# Designing a minibinder against ribonuclease VapC

A loop proline just past the end of a helix marks this site on the bacterial ribonuclease VapC. Around it lie exposed backbone groups, leucines, a phenylalanine and several glutamates.

Target sequence: MEVSGVCVDTSAYSHLKRGRDTLRLRLEEADSVYVPATVLGELFAGFEQGARRDENALELREFLLQPAVTVVSADENVAERYGKVVQQLRAQGTPIPTNDIWVSAAALETGSRLLSYDSHFEHVPGLIVESP

Starting binder: MEGFFFFLLYKNSKDYLKGLVKMIVFIAKEKGIDPEDLTLEDLKELKEKIDEELKKYFPEEKLKELQKYFNEKSPEEKIKELKKKVIEEYAKQ

The two are predicted to dock like this:
């Protein structure tokens, strides 16, 4: 039904962190902002490689505290969606990285549009991608 | 400038209430506090601290609009409702 929102991937979060105003304004327009657990995993893993781990983790946690922001777990429904996307990509002959499939599944299951700058998502049927 | 992530996604009074609940739950988990043990005065103090932080990001009239849930009727009843929501949200996590 009526609740529509946006889902953000690692590339979108990175652009937001760098101050991309068009993305910020797009997030302000959305009713809900979804963050797949897989994206959190990628971000935390990246923070472990840099010199600013604690600062980066605090910034992410503050973003997650925004009222409209919701983490999307890889629950049974998202996992079932993942399987369907895997089969669709196989049938098309257009493989994408496994984490991008999880992100796609989360966006599809929440009925949201994916905010991303990664072209891999163009291959996922039914996924509406924006790069603001 | 390090403020690049702390734009606030607050559009209306429902966002304000949800943000309060999320921040208080976060604080309770960080400090190992059972939210059932938070007094109504503790909640008022936490809300005041959060409001002081929000003032850094919003004009006074916008902040008043966001806060109208707490300002239009029985404020003490609203703090009791806040406690209930904090307990409920804490239990989900």
């Amino acid at each position: 039904m009526e609740v529509s929102g946006v889902c953000v991937d690692t590339s979108a979060y990175s652009h937001l962190k760098r101050g991309r105003d068009t993305l910020r304004l797009r997030l302000e327009e959305a009713d809900s902002v979804y963050v797949p657990a897989t994206v959190l995993g990628e971000l935390f893993a990246g923070f472990e490689q840099g010199a600013r781990r604690d600062e980066n983790a605090l910034e992410l946690r503050e973003f997650l505290l925004q009222p409209a922001v919701t983490v999307v777990s890889a629950d049974e429904n998202v996992a079932e969606r993942y399987g369907k996307v895997v089969q669709q990509l196989r049938a098309q002959g257009t493989p994408i990285p496994t984490n991008d499939i999880w992100v796609s599944a989360a966006a599809l299951e929440t009925g949201s549009r994916l905010l991303s700058y990664d072209s891999h998502f163009e291959h996922v049927p039914g996924l509406i991608v924006e790069s603001p | 400038m390090e403020g690049f992530f702390f734009f606030l996604l607050y559009k209306n009074s429902k966002d304000y209430l949800k943000g309060l609940v999320k921040m208080i739950v976060f604080i309770a988990k960080e400090k190992g506090i059972d939210p059932e043990d938070l007094t109504l005065e503790d909640l008022k103090e936490l809300k005041e601290k959060i409001d002081e932080e929000l003032k850094k990001y919003f004009p006074e009239e916008k902040l008043k609009e966001l806060q109208k849930y707490f300002n239009e009727k029985s404020p003490e009843e609203k703090i009791k409702e806040l406690k209930k929501k904090v307990i409920e949200e804490y239990a989900k996590q």

All structures and binding outcomes here come from computational prediction, and none is measured. Each mutant carries changes to the binder and is compared with the reference, the best design up to that point.

## F7Y/F26L

What happens when F7Y adds a hydroxyl in helix 1 and F26L removes a ring in helix 2?

The mutant ranks worse. In the reference, F7 rests against target L16 and R24, and F26 against target L65. The mutant cannot be placed reliably, and neither change can be blamed alone.

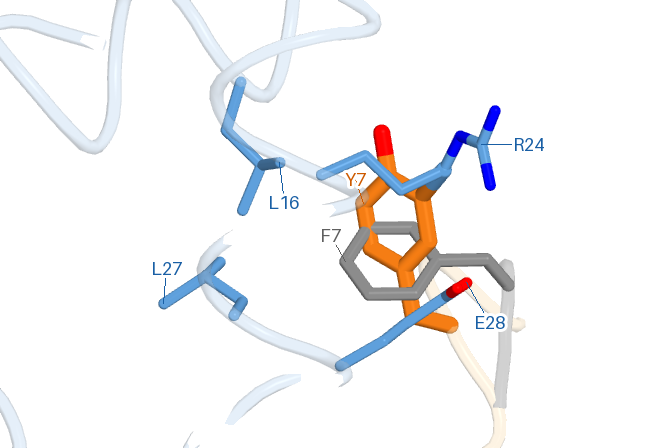
F7Y, with the old side chain gray, the new one orange, and target L16, R24, L27 and E28 blue. Dashes in these pictures mark polar contacts in a single prediction; the text goes by what most predictions agree on, which may be fewer bonds.

## F5D/F7E/K22V/M23F

How does the binder fare with acidic F5D/F7E in helix 1 and nonpolar K22V/M23F in helix 2?

Predicted affinity is far lower, and the binding geometry is uncertain. F5 and M23 make little contact, but K22 hydrogen-bonds to the backbone of target L64, Q66 and V69, which a valine side chain cannot do. Putting a charge in place of F7 may also cost packing.

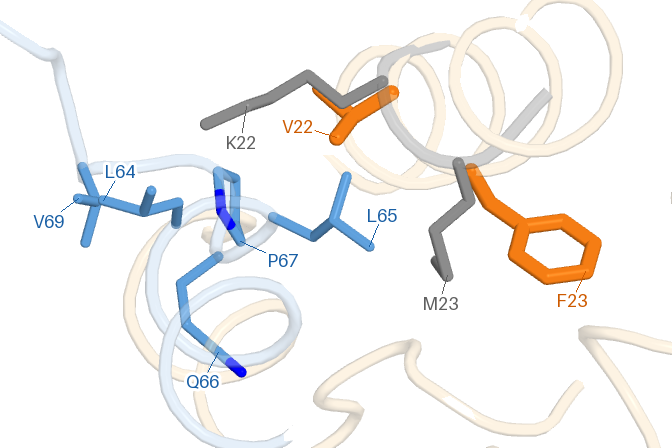
K22V/M23F overlaid on the reference pose, near target L64, L65, Q66 and V69.

## F5V/K11I/M23I/F26L

What do the aliphatic side chains of F5V/K11I/M23I/F26L do?

They are expected to hurt greatly, leaving no dependable pose. Isoleucine cannot replace the hydrogen bond from binder loop residue K11 to the backbone of target A30, though the other changes may share the blame.

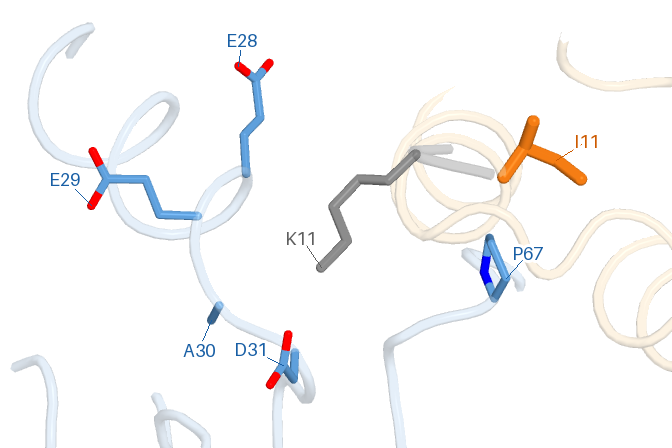
K11I overlaid on the reference pose, near target E28, E29 and A30.

## F5M/D15S

How does F5M in helix 1, paired with D15S in helix 2, compare?

It is predicted to bind more weakly. M5 grazes target Q66 where F5 has no stable partner, and S15 keeps the contact with target P67. Binder L9 even gains target V33 and A68, so the contacts do not explain the decline.

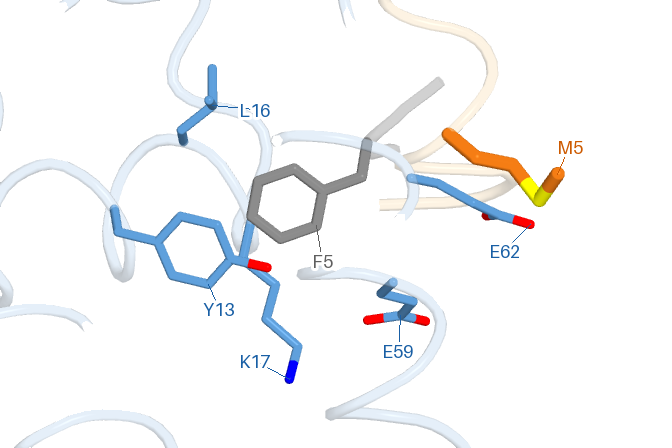
F5M with target Y13, L16, K17, E59 and E62.

## F5R/Y10F

What follows from F5R in helix 1 and Y10F in the next loop?

The pair is predicted to be deleterious. F5 has no lasting contact, while Y10 lies against target P67. Without a trustworthy pose, the effects of the added charge and the missing hydroxyl remain unclear.

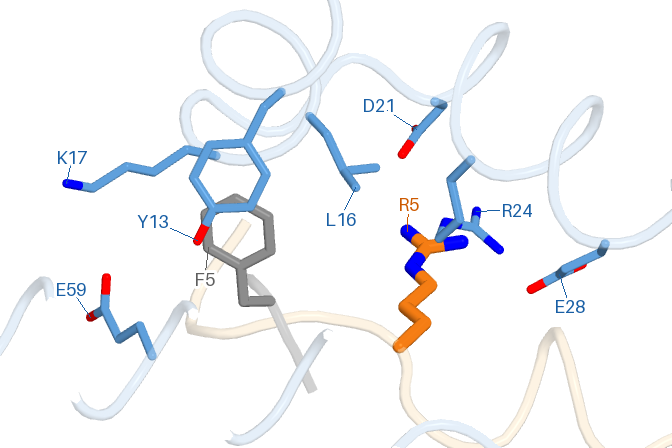
F5R overlaid on the reference pose, near target L16, K17 and R24.

## E2N/M23R

What if E2N removes a negative charge from helix 1 and M23R adds a positive one to helix 2?

Predicted affinity is higher, and this mutant becomes the reference. Where M23 only brushes target L65, R23 packs against it and forms a salt bridge with target E62. Position 2, previously unengaged, now skims target R52, E55 and E59. Both changes plausibly suit this acidic surface, although binder L9 loses its backbone hydrogen bond to target Q66.

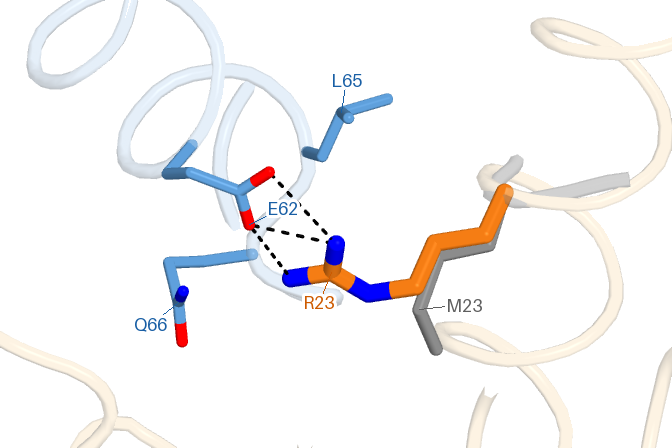
M23R with target E62, L65 and Q66.

## Y10F/K18R/R23F

Where does Y10F in the loop, with K18R/R23F in helix 2, rank?

It ranks far worse and has no reliable placement. Phenylalanine cannot keep the R23 salt bridge to target E62. The other changes alter two residues covering target P67, including K18, which hydrogen-bonds to its backbone.

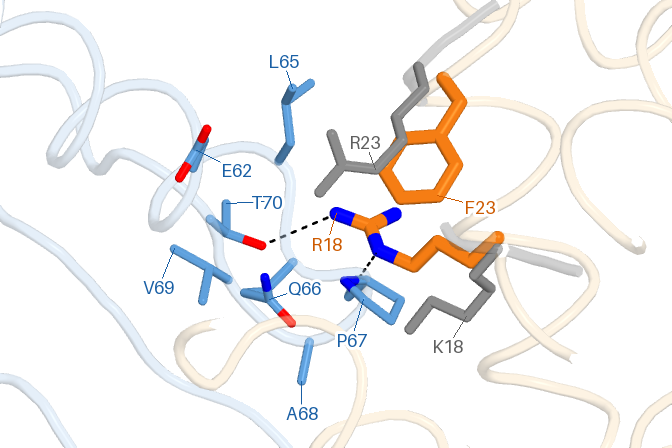
K18R/R23F with target E62, L65 and P67.

## L9E/F26L

How does L9E, at the end of helix 1, combine with F26L?

The combination is expected to hurt. L9 packs against target L27, E28 and Q66. E9 gains a backbone hydrogen bond to target E28 but brings two negative charges together, a likely penalty. L26 still reaches target L65 and adds R61.

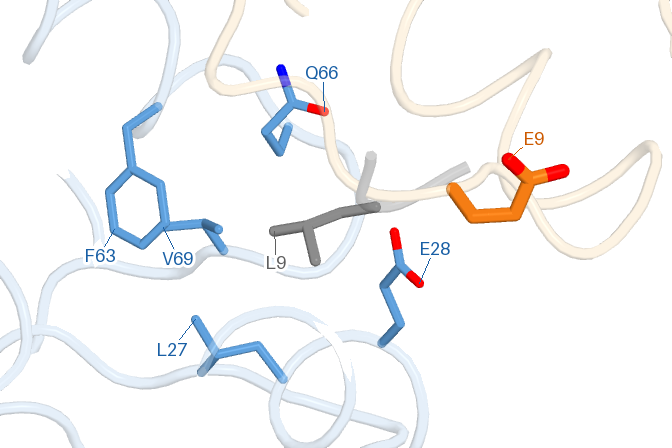
L9E with target L27, E28 and Q66.

## N2D/F4L/F6V/K11E

What is the effect of N2D/F4L/F6V/K11E, which adds two acids and removes two rings?

Binding is predicted to be much weaker, with the pose unresolved. The three helix 1 residues touch the target only lightly, whereas K11 donates hydrogen bonds to the backbone of target E28 and A30. Glutamate cannot do this and may be repelled there.

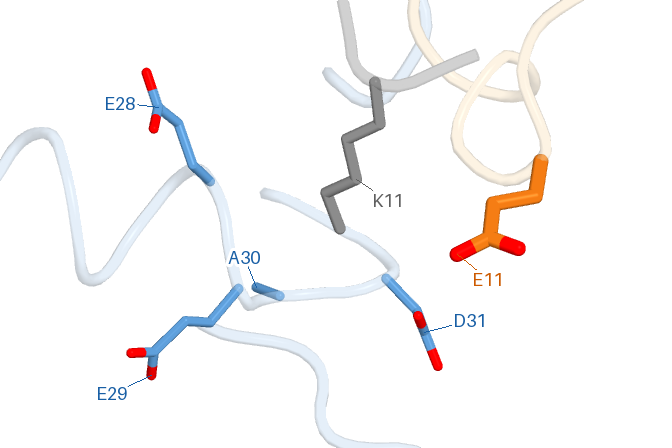
K11E overlaid on the reference pose, near target E28, E29, A30 and D31.

## F4R/L9I/D15P/F26Y

How does F4R/L9I/D15P/F26Y, spread over the first two helices, perform?

It is predicted to be strongly deleterious. L9, D15 and F26 all pack against the target, while F4 just brushes it. Proline could distort helix 2 and isoleucine could fit poorly near target L27, but no firm pose supports either idea.

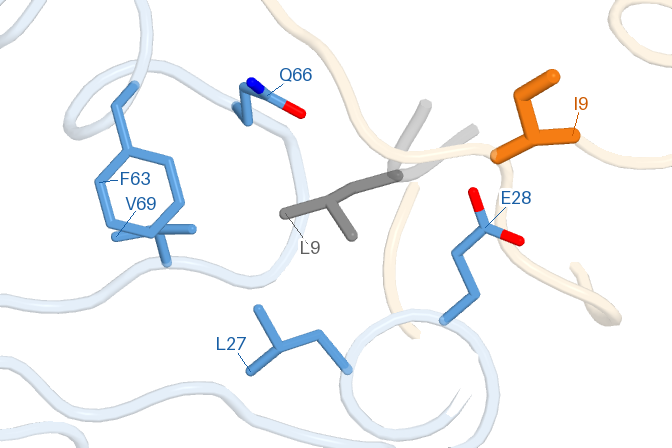
L9I with target L27, E28, F63 and Q66.

## F4W/F7L

What happens when F4W/F7L redistributes bulk along helix 1?

The pair is predicted to be neutral, so the reference stays. W4 settles against target L16 and K17, replacing a faint contact with E59. Position 7 trades light touches on target E62 and Q66 for one on E28. Added packing need not improve a prediction.

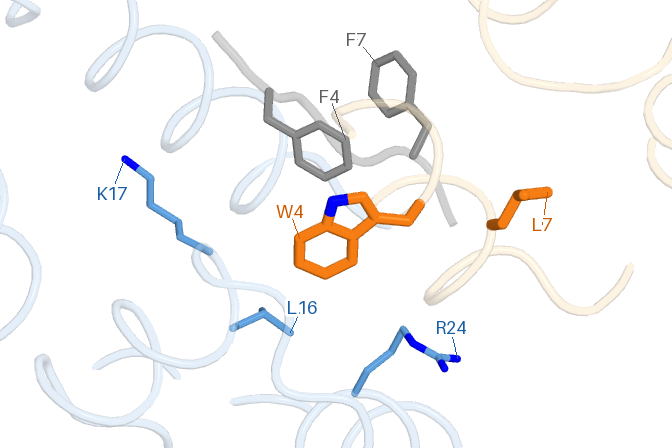
F4W/F7L near target L16, K17 and R24, with the reference overlaid on the mutant pose.

## L9T/E53R

What comes of a small polar residue in helix 1, L9T, and a charge reversal in helix 3, E53R?

The mutant is predicted to bind more tightly, and both changes carry forward. T9 gives up the leucine's packing but hydrogen-bonds to target Q66 and the backbone of A68, while binder F7 gains target L27, E28 and F63. Unlike the unengaged E53, R53 forms another salt bridge with target E62. Either change could drive the gain.

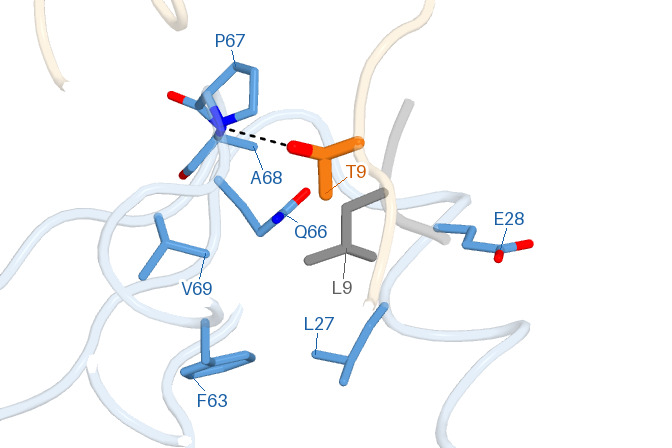
L9T with target L27, Q66 and A68.

## F4N/Y10S/K11H

How does F4N in helix 1 fare with Y10S/K11H in the loop?

Predicted affinity is much lower, and no clear pose emerges. The changes remove one ring from target L58 and E59 and another from P67. Histidine may also be too short to reproduce the K11 bonds to the target backbone.

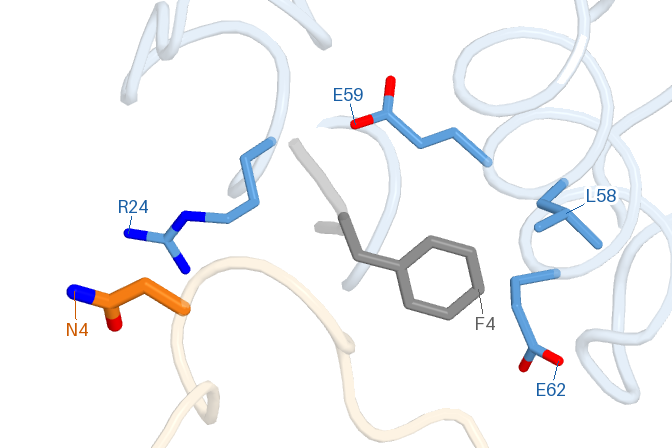
F4N overlaid on the reference pose, near target L58, E59 and E62.

## F4E/L8I/S13P/L46F

What does F4E/L8I/S13P/L46F, spanning three helices, do?

It ranks better and becomes the reference. E4 loses the F4 contacts with target L58 and E59, while I8 makes a backbone hydrogen bond to target E28, which L8 only grazes. Binder F6 takes over target L16 from F5. Positions 13 and 46 have no stable target contact before or after, so any contribution from them is probably indirect.

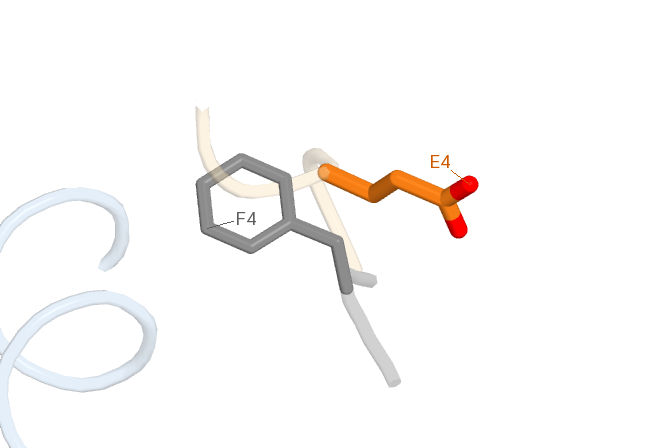
F4E, with the reference overlaid on the mutant pose and no target residue near enough to show.

## F6I/G19V/K22T

What results from the β-branched residues of F6I/G19V/K22T in helices 1 and 2?

They are expected to hurt badly, and the placement becomes unreliable. F6 fits against target Y13, L16, E59 and F63, and G19 sits close to target P67, where valine may crowd. Threonine probably cannot reach the three target backbone groups that K22 engages.

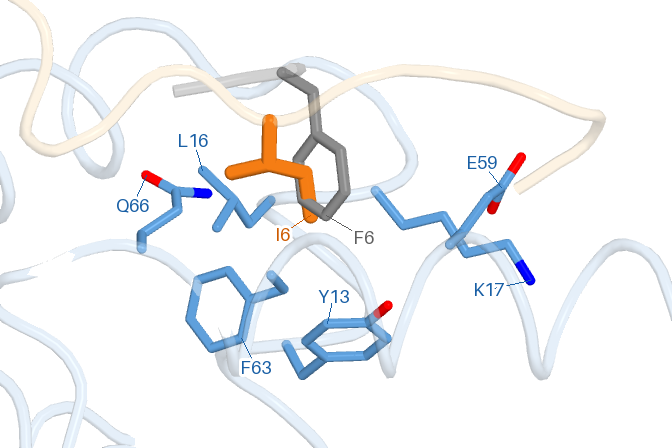
F6I with target Y13, L16, E59 and F63.

## F7R/T9F/D15S

What if F7R/T9F moves an aromatic ring along helix 1, alongside D15S?

The set is predicted to be beneficial and is kept. The pose shifts, and R7 merely brushes target E28, giving up the broad packing of F7. F9 loses the threonine's hydrogen bonds but nestles against target V33, F63 and Q66 through V69, suggesting that it takes over the hydrophobic anchoring. S15 stays on target P67, binder M1 and N2 gain contacts, and I8 loses its hydrogen bond.

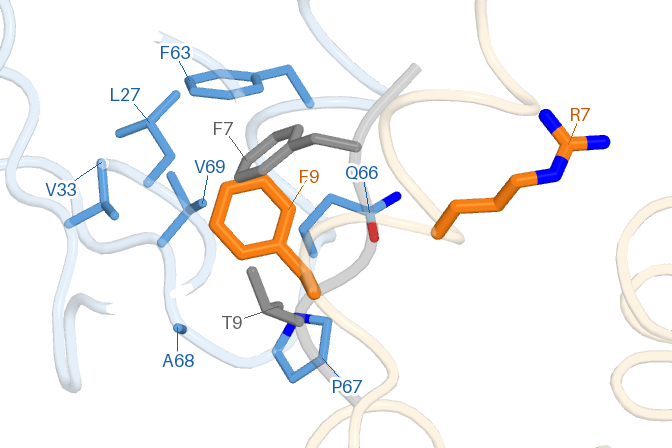
F7R/T9F with target V33, F63, Q66 and V69.

## F5R/Y10F/K18R/R53E

How does F5R/Y10F/K18R/R53E compare with the reference?

It ranks far worse, with no convincing pose. F5 now packs against target L16, E59, E62, F63 and Q66, where arginine may fit poorly, and R53E removes a salt bridge to target E62. Y10F/K18R again alters the residues covering target P67, with an effect that cannot be separated from the rest.

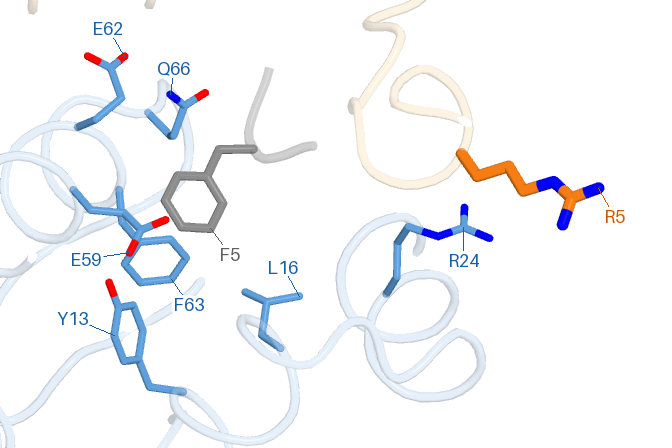
F5R overlaid on the reference pose, near target L16, E59, E62 and F63.

## What VapC wants from a binder

The best design combines E2N/M23R, E53R, F4E/L8I/S13P/L46F and F7R/T9F/D15S, with position 9 passing through threonine on the way. It ranks far better than the start, and its interface is predicted with confidence.

Final sequence: MNGEFFRIFYKNPKSYLKGLVKRIVFIAKEKGIDPEDLTLEDLKEFKEKIDERLKKYFPEEKLKELQKYFNEKSPEEKIKELKKKVIEEYAKQ

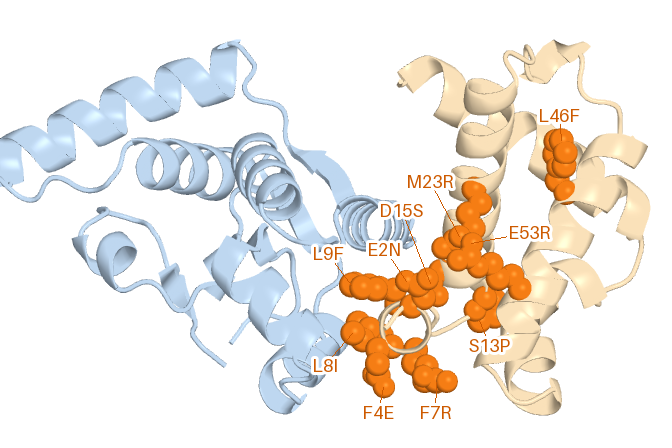
The final complex, with the target pale blue, the binder pale orange and side chains that differ from the start as orange spheres.

The predictions favor aromatic packing around target F63, supplied here by binder F5 and F9, with I8 against target L27 and F26 against target L65. Which helix 1 position provides the ring depends on the pose, and those at 4 and 7 can be given up.

They also favor long, basic side chains. Binder R23 and R53 pair with target E62, while K11, K18 and K22 hydrogen-bond to exposed target backbone. Binder Y10, S15 and K18 surround target P67.

The predictions argue against an acid at binder position 9, beside target E28, and against removing either arginine that meets target E62. Every mutant replacing binder Y10, K11, K18 or K22 also ranks worse, although each carries other changes too.